Side-chain changes in an antibody Fv against a MarR-type helix-turn-helix protein

The starting design was an antibody Fv set against an HTH marR-type domain-containing protein, with both chains meeting the target. All structures and binding effects described here were computed rather than measured.

Target: MTIPRFDELIHPSTRLTLVSTLAAVEWAEFAALRDRLEMSDSALSKQLSTLEEAGYVLSERRSNGRRRTVRVRLTDDGRAAFDGHVAALQAILEAARAPISVDD

Starting design: VH: QVQLQQPGAELVKPGTSMKLSCKASGYTFTRFFMHWVKQRPGQGLEWIGMINPNRGSPKYNENFKSKATLTVDKSSSTAYMQFSSLTSEDSAVYYCVRQDLGGDDDENYRFYWGQGTTLTVSS VL: DIVLTQSPASLAVSLGQRATISCRASESLDLFDINKLHWYQQKPGQPPKLLIFRASNLQSGIPVRFSGSGSRTDFTLTINPVEADDVATYYCHQTFEQPRTFGSGTKLEIK

Predicted starting complex, target first:
Amino acid sequence: MTIPRFDELIHPSTRLTLVSTLAAVEWAEFAALRDRLEMSDSALSKQLSTLEEAGYVLSERRSNGRRRTVRVRLTDDGRAAFDGHVAALQAILEAARAPISVDD
Amino acid sequence: QVQLQQPGAELVKPGTSMKLSCKASGYTFTRFFMHWVKQRPGQGLEWIGMINPNRGSPKYNENFKSKATLTVDKSSSTAYMQFSSLTSEDSAVYYCVRQDLGGDDDENYRFYWGQGTTLTVSS
Amino acid sequence: DIVLTQSPASLAVSLGQRATISCRASESLDLFDINKLHWYQQKPGQPPKLLIFRASNLQSGIPVRFSGSGSRTDFTLTINPVEADDVATYYCHQTFEQPRTFGSGTKLEIK
């Protein structure tokens, strides 16, 4: 059972989309994320750096002799925070379905 | 405006436990990570650890794991660092630091520092 | 743990001249083309004050005579021209990985 816990760091639409994308895979290459999210290198770098400093993503620098690449994943903390945030959003939506009182 | 209020000084005896406070105001307490930093007189700065106030989840510098416990009280917007059994090596200035992670093109990638608490452990 | 080696440990500079402070990291601090190295100024009895973040970005409210450069493992803080108010200890700080670490400091004096 996931406890709802609204996360202000994940909530902005760009970061929510990024974290949701990472939640769907084990690892994602930087270039693949950039292309899928239609972001510049600079913008994606800043978003990932923010999430890394929060402990929500882990990056791995790789070298294959031709070019350095970076791949990223959610950490256990990042996954837990995302799941809690999704649960909080779901709770908000469920509360909106509740009947409202009719006044005069 | 962001404020981190710490007591100016604390004098304690060796072998005791105590809890240093850092009361935050001027921002939403649960949105930003809180860090703690130690500085002994005439020496450099040591990172003790950080805590996510939204989740209450601390991370520690391994050197401080057995010495310090980081907690938060959301209702009072206060971060705490509790010492186990104090020694003279714990005499230092202790800072709480709010890390501002910034947004997209946010030029304000900042660390907001408290004024520090001077802890003296003396027999 | 990432070790930050600052040089020199102390520096005496004439007013109006250039001061250069070096910070070398034991591992690259470059993450996603962002260098996670920051520079602080600390005067006695005060908390550290952020000058430069992410290697080269001047913090709001800091005079333009402070600048940062470098990448990966080699970073430089430059103060030009040095003014009397710049007498302080300067620290580099990395947020690339935990534990977060600081350089040992460089004490700037006016000669």

Numbering runs sequentially along each chain. Light Phe32, in CDR-L1, sat among target Phe30, Leu48, Val70 and Val72. Target Glu53 drew hydrogen bonds from heavy Gln99 and Tyr109 and a salt bridge from light Lys36. Heavy CDR-H1 and CDR-H2 reached the target's N-terminal loop.

The first variant, light I34E, was predicted to be very damaging. Ile34 had rested against target Ser45 and Lys46, and with glutamate the Fv could not be placed reliably. Despite the nearby lysine, this spot probably suits nonpolar contact better than a charge that must shed water.

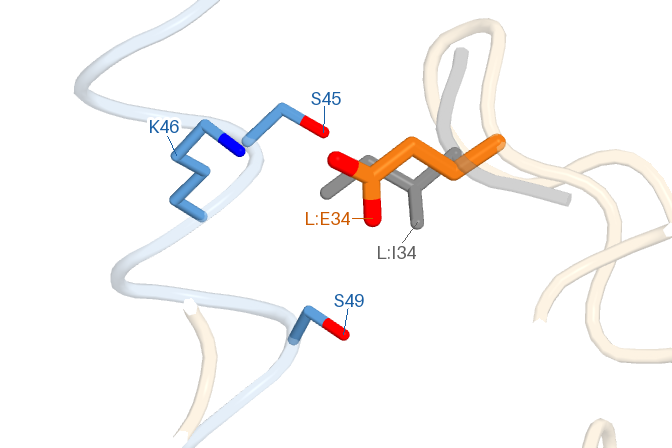
Light I34E beside target Ser45, Lys46 and Ser49, with the old side chain gray, the new one orange and target residues blue. Each close-up shows one of several predicted models, with close polar atoms joined by dashes; only those that persist from model to model count as bonds in the text.

Light D30L came out ahead in the prediction and became the current lead. The backbone of Asp30 had hydrogen-bonded to target Arg61, whereas Leu30 made no lasting contact. Elsewhere, light Glu27 paired with Arg61, light Asp33 bonded to target Ser45 and heavy Met50 met target Ala54, although light Leu31 and Phe32 lost some contacts. The benefit may have been indirect, through resettling of CDR-L1.

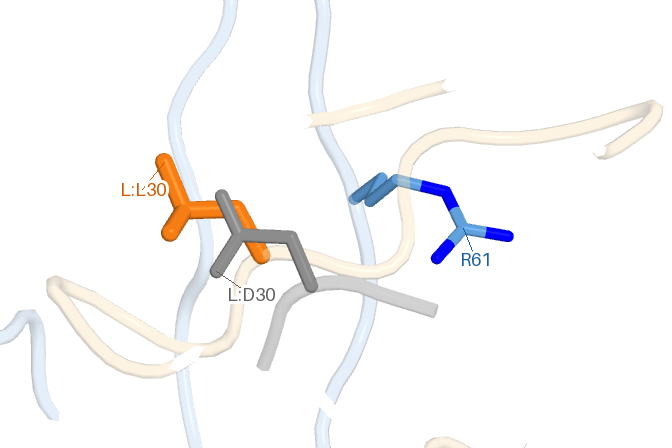
Light D30L near target Arg61.

With heavy L101V, the modelled interface deteriorated. Leu101 in CDR-H3 had lain against target Leu9, Glu53 and Ala54, but valine reached only Thr50. The shorter side chain apparently could not span that patch.

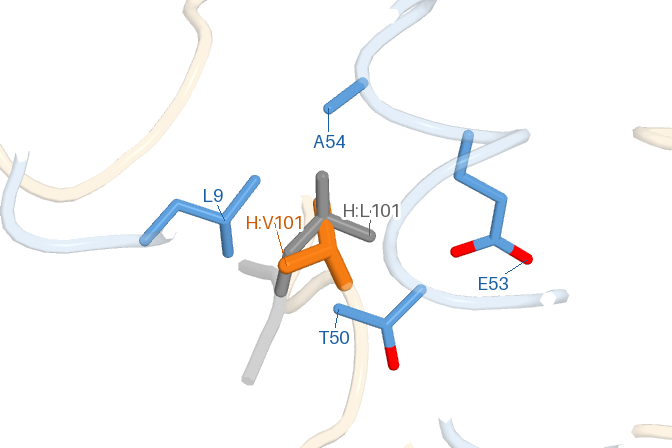
Heavy L101V with target Leu9, Thr50, Glu53 and Ala54.

Light L30Y underperformed in silico. Tyrosine restored the backbone hydrogen bond to target Arg61, but light Glu27 and Phe96 lost touch with that arginine, and the bond from light Asp33 to target Ser45 went too. Both aspartate and tyrosine made the backbone bond yet trailed leucine, so it seems a poor guide to this position.

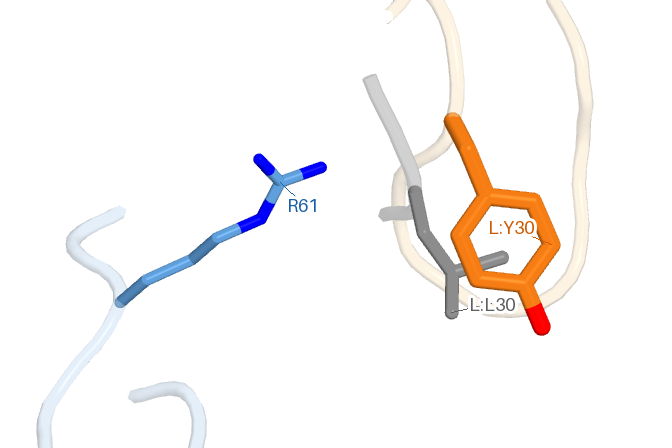
Light L30Y near target Arg61.

Light F32L was predicted to be harmful. Leucine still touched target Phe30, Ser45, Leu48 and Val70 and added a backbone bond to Ser45, but it no longer reached Val72. It probably filled this hydrophobic pocket less completely than the aromatic ring.

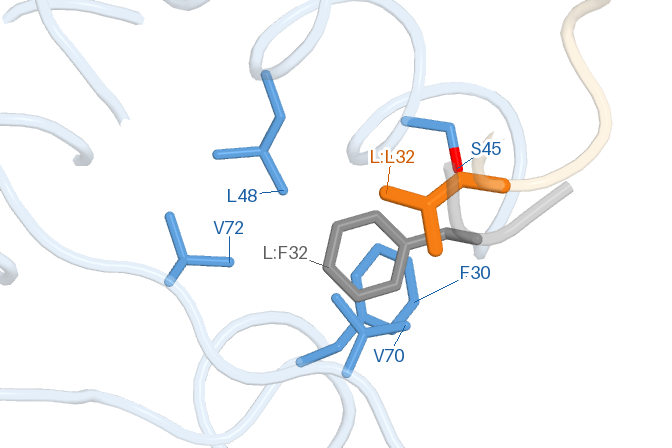
Light F32L among target Phe30, Ser45, Leu48, Val70 and Val72.

Light F32A came out far behind in the prediction. With a methyl group replacing the side chain that had filled the pocket, no dependable binding arrangement emerged. Phenylalanine, leucine and alanine fell in order of size, suggesting that Phe32 serves as an anchor.

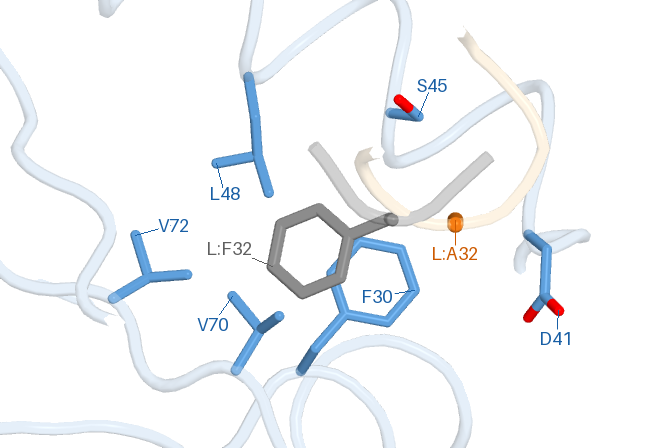
Light F32A with target Phe30, Asp41, Ser45, Leu48, Val70 and Val72.

Heavy D106W was predicted to be tolerated, with no real gain, and was not kept. Asp106 in CDR-H3 had formed a salt bridge with target Lys46, while tryptophan lay against that lysine instead. Nonpolar contact may have roughly replaced the charge pair.

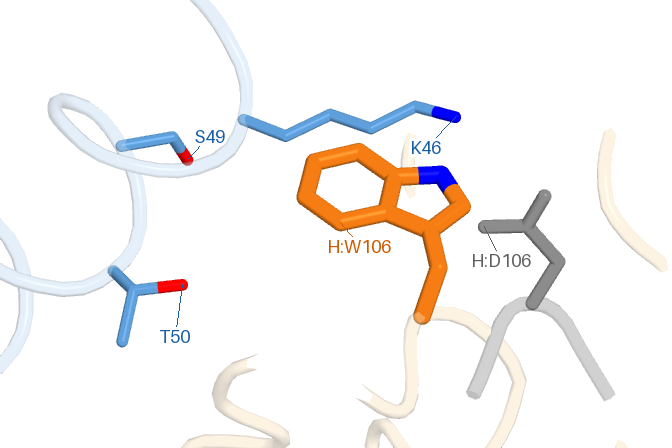
Heavy D106W near target Lys46, Ser49 and Thr50, with the old binder overlaid on the new pose.

The modelled interface deteriorated sharply with heavy R55K. Arg55 in CDR-H2 had rested on target Ala80 and Ala81, despite the like charge of target Arg5 nearby, and lysine left the placement of the Fv uncertain. Since the charge was unchanged, arginine's reach and flat guanidinium group were probably what mattered.

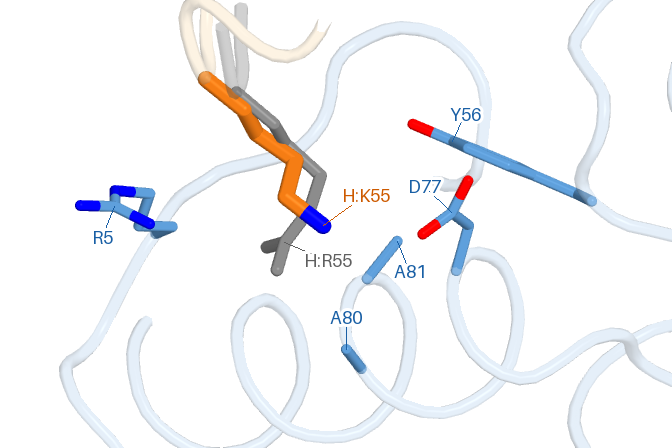
Heavy R55K with target Arg5, Tyr56, Asp77, Ala80 and Ala81.

Heavy R31S came out behind in the prediction. Both side chains touched target Glu8, so the local contacts explain little. Serine did remove a positive charge that had paired with Glu8 in the starting design, and several contacts gained with light D30L also vanished.

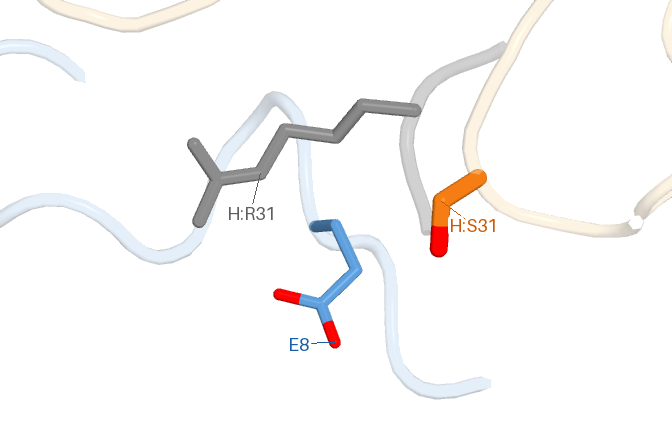
Heavy R31S beside target Glu8, with the old binder overlaid on the new pose.

Heavy D104E performed about level with the current lead in silico and was dropped. Aspartate had only grazed target Lys46, and glutamate just brushed Thr14 and Gln47. Extra length apparently offered little at this loosely engaged position.

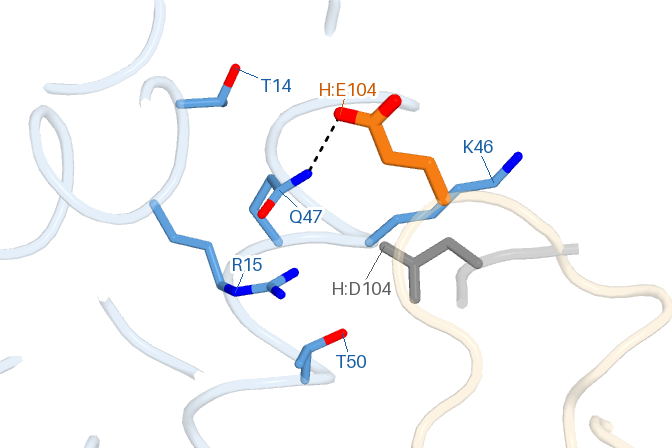
Heavy D104E near target Thr14, Arg15, Lys46, Gln47 and Thr50.

Light I34L was predicted to be advantageous and joined D30L in the current lead. Leucine met the same target residues as isoleucine, Ser45 and Lys46, so the contacts alone do not explain the gain. Its different branching may fit the helix surface better while keeping the nonpolar character that glutamate lacked.

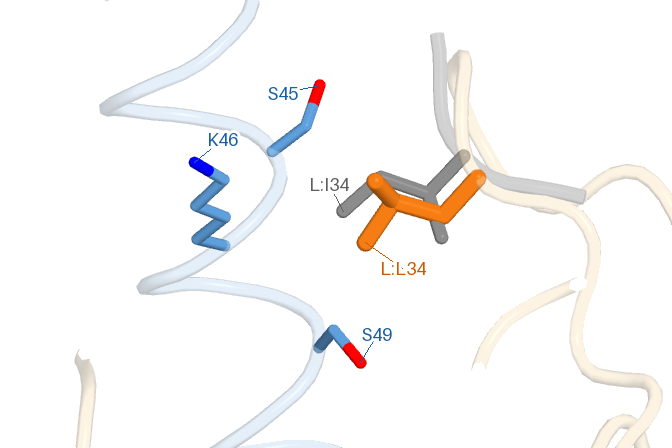
Light I34L beside target Ser45, Lys46 and Ser49.

Heavy N54E underperformed badly in silico. Asn54 had hydrogen-bonded through its own backbone to target Arg5, and had also bonded to the backbone of Phe6. Glutamate still touched Arg5 but lost these bonds and formed no salt bridge. A short amide, able to donate hydrogen bonds as well as accept them, seems better matched to this loop.

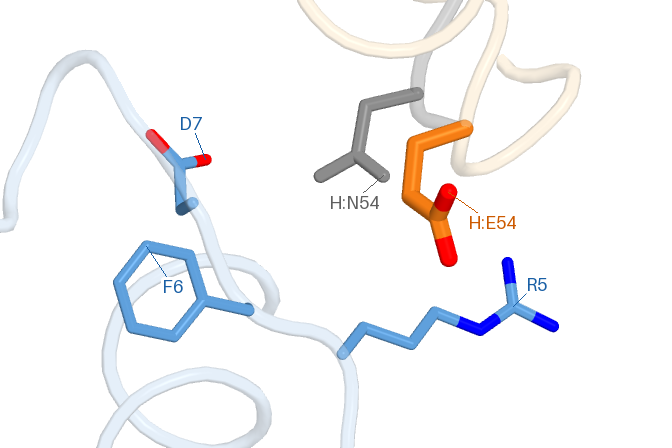
Heavy N54E with target Arg5, Phe6 and Asp7.

Light F96Y was predicted to be harmless but no better, so phenylalanine stayed. The CDR-L3 ring had leaned on target Arg61, whereas tyrosine hydrogen-bonded to it. The two ways of meeting the arginine appeared about equivalent.

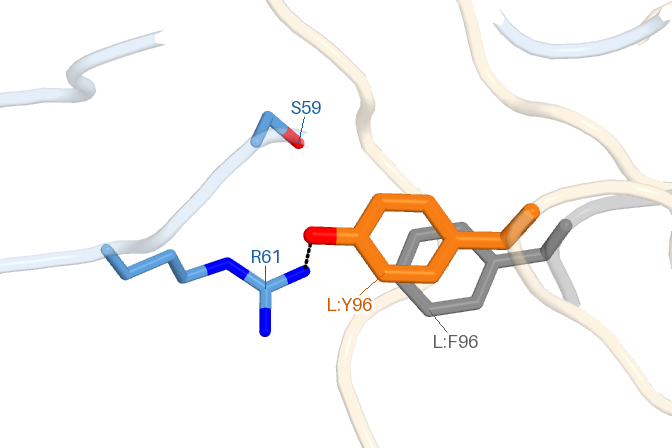
Light F96Y near target Ser59 and Arg61.

With light Q98F, the modelled interface improved, and the change was added to the current lead. Gln98 in CDR-L3 had no consistent partner, while phenylalanine settled against target Gly55. Glycine leaves the backbone exposed, which plausibly gave the flat ring a surface to cover.

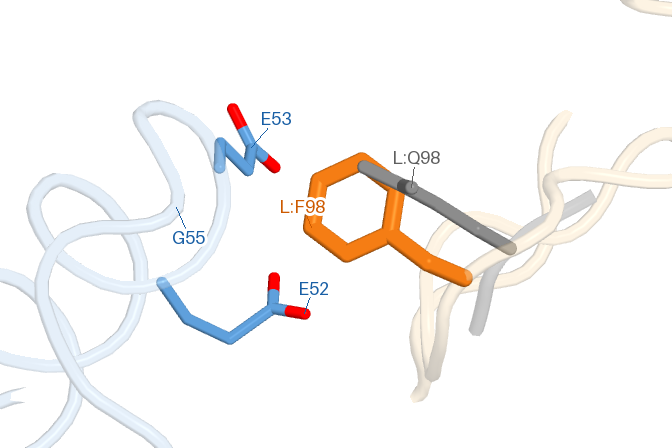
Light Q98F near target Glu52, Glu53 and Gly55.

Heavy P58T left the modelled interface about as good as before and was not retained. Neither residue held a contact with the target. Heavy Arg55 and Ser57 gained polar links to target Asp77, and heavy Asp104 paired with target Arg15, without a net predicted benefit.

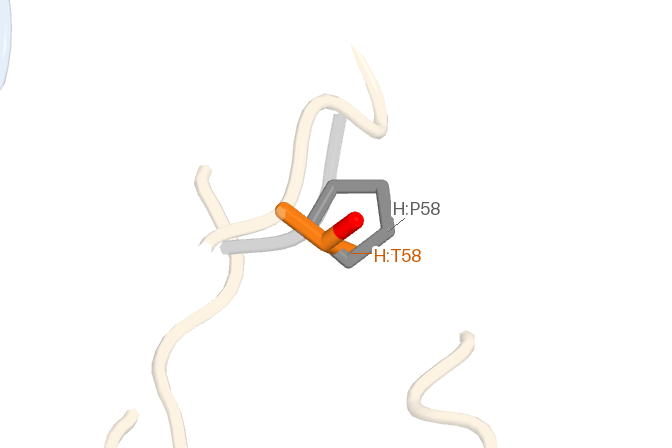
Heavy P58T, with no target residue close enough to be drawn.

Heavy R110D came out roughly even in the prediction and was also left out. Neither arginine nor aspartate engaged the target steadily from this CDR-H3 position, which probably explains why reversing the charge mattered so little.

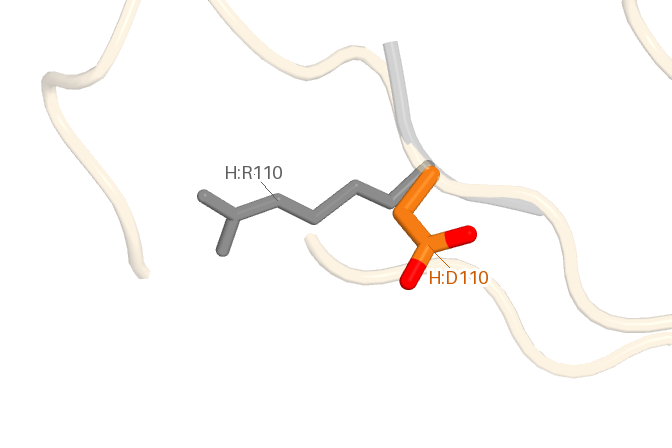
Heavy R110D, with no target residue near enough to appear.

Heavy F33L was predicted to be tolerated, leaving the current lead unchanged. Phe33 had lain against target Ala54 and Tyr56, while leucine only skimmed Glu53 and Ala54. Either this ring contributed little, or new contacts from heavy Arg55 and Asp104 made up for it.

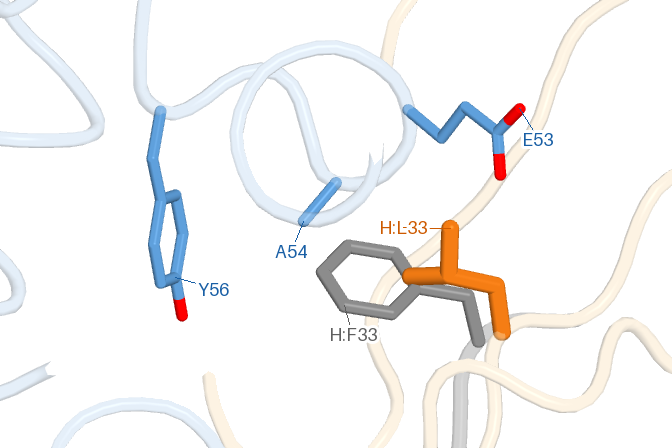
Heavy F33L with target Glu53, Ala54 and Tyr56.

The best design overall carried light D30L/I34L/Q98F and an unchanged heavy chain. It came out far ahead of the start in the prediction, although confidence in its modelled interface was only moderate.

Final design: VH: QVQLQQPGAELVKPGTSMKLSCKASGYTFTRFFMHWVKQRPGQGLEWIGMINPNRGSPKYNENFKSKATLTVDKSSSTAYMQFSSLTSEDSAVYYCVRQDLGGDDDENYRFYWGQGTTLTVSS VL: DIVLTQSPASLAVSLGQRATISCRASESLLLFDLNKLHWYQQKPGQPPKLLIFRASNLQSGIPVRFSGSGSRTDFTLTINPVEADDVATYYCHQTFEFPRTFGSGTKLEIK

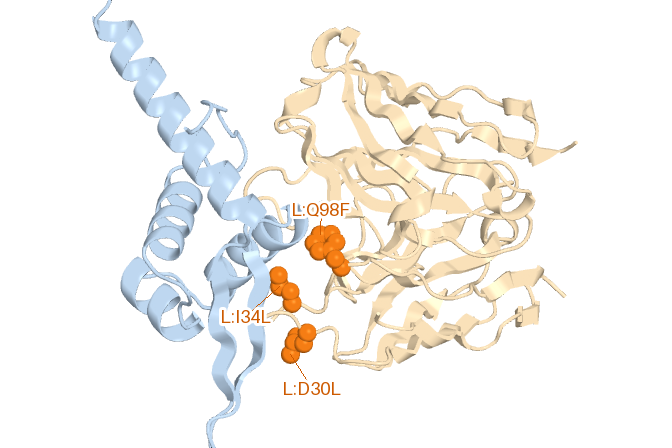
The whole final complex, with the target pale blue, the binder pale orange and side chains that differ from the start as orange spheres.

For this target, the predictions favor a large aromatic at light 32, filling the pocket of target Phe30, Leu48, Val70 and Val72. They also favor leucine at light 34 against target Ser45 and Lys46, leucine at light 30, phenylalanine at light 98 over target Gly55, and leucine at heavy 101 across target Leu9, Glu53 and Ala54. On the polar side, they favor keeping heavy Asn54 on the N-terminal loop, heavy Arg55 over target Ala80 and Ala81, and heavy Arg31 beside target Glu8. Heavy Gln99, heavy Tyr109 and light Lys36 still held target Glu53 in the final model, but were never varied.

Heavy 33, 58, 104, 106 and 110 and light 96 each accepted the substitution tried, without gain. The predictions argue against shrinking light 32 or heavy 101, placing tyrosine at light 30, trading heavy Arg55 for lysine or heavy Arg31 for serine, and putting glutamate at light 34 or heavy 54 merely because a positive target residue lies nearby.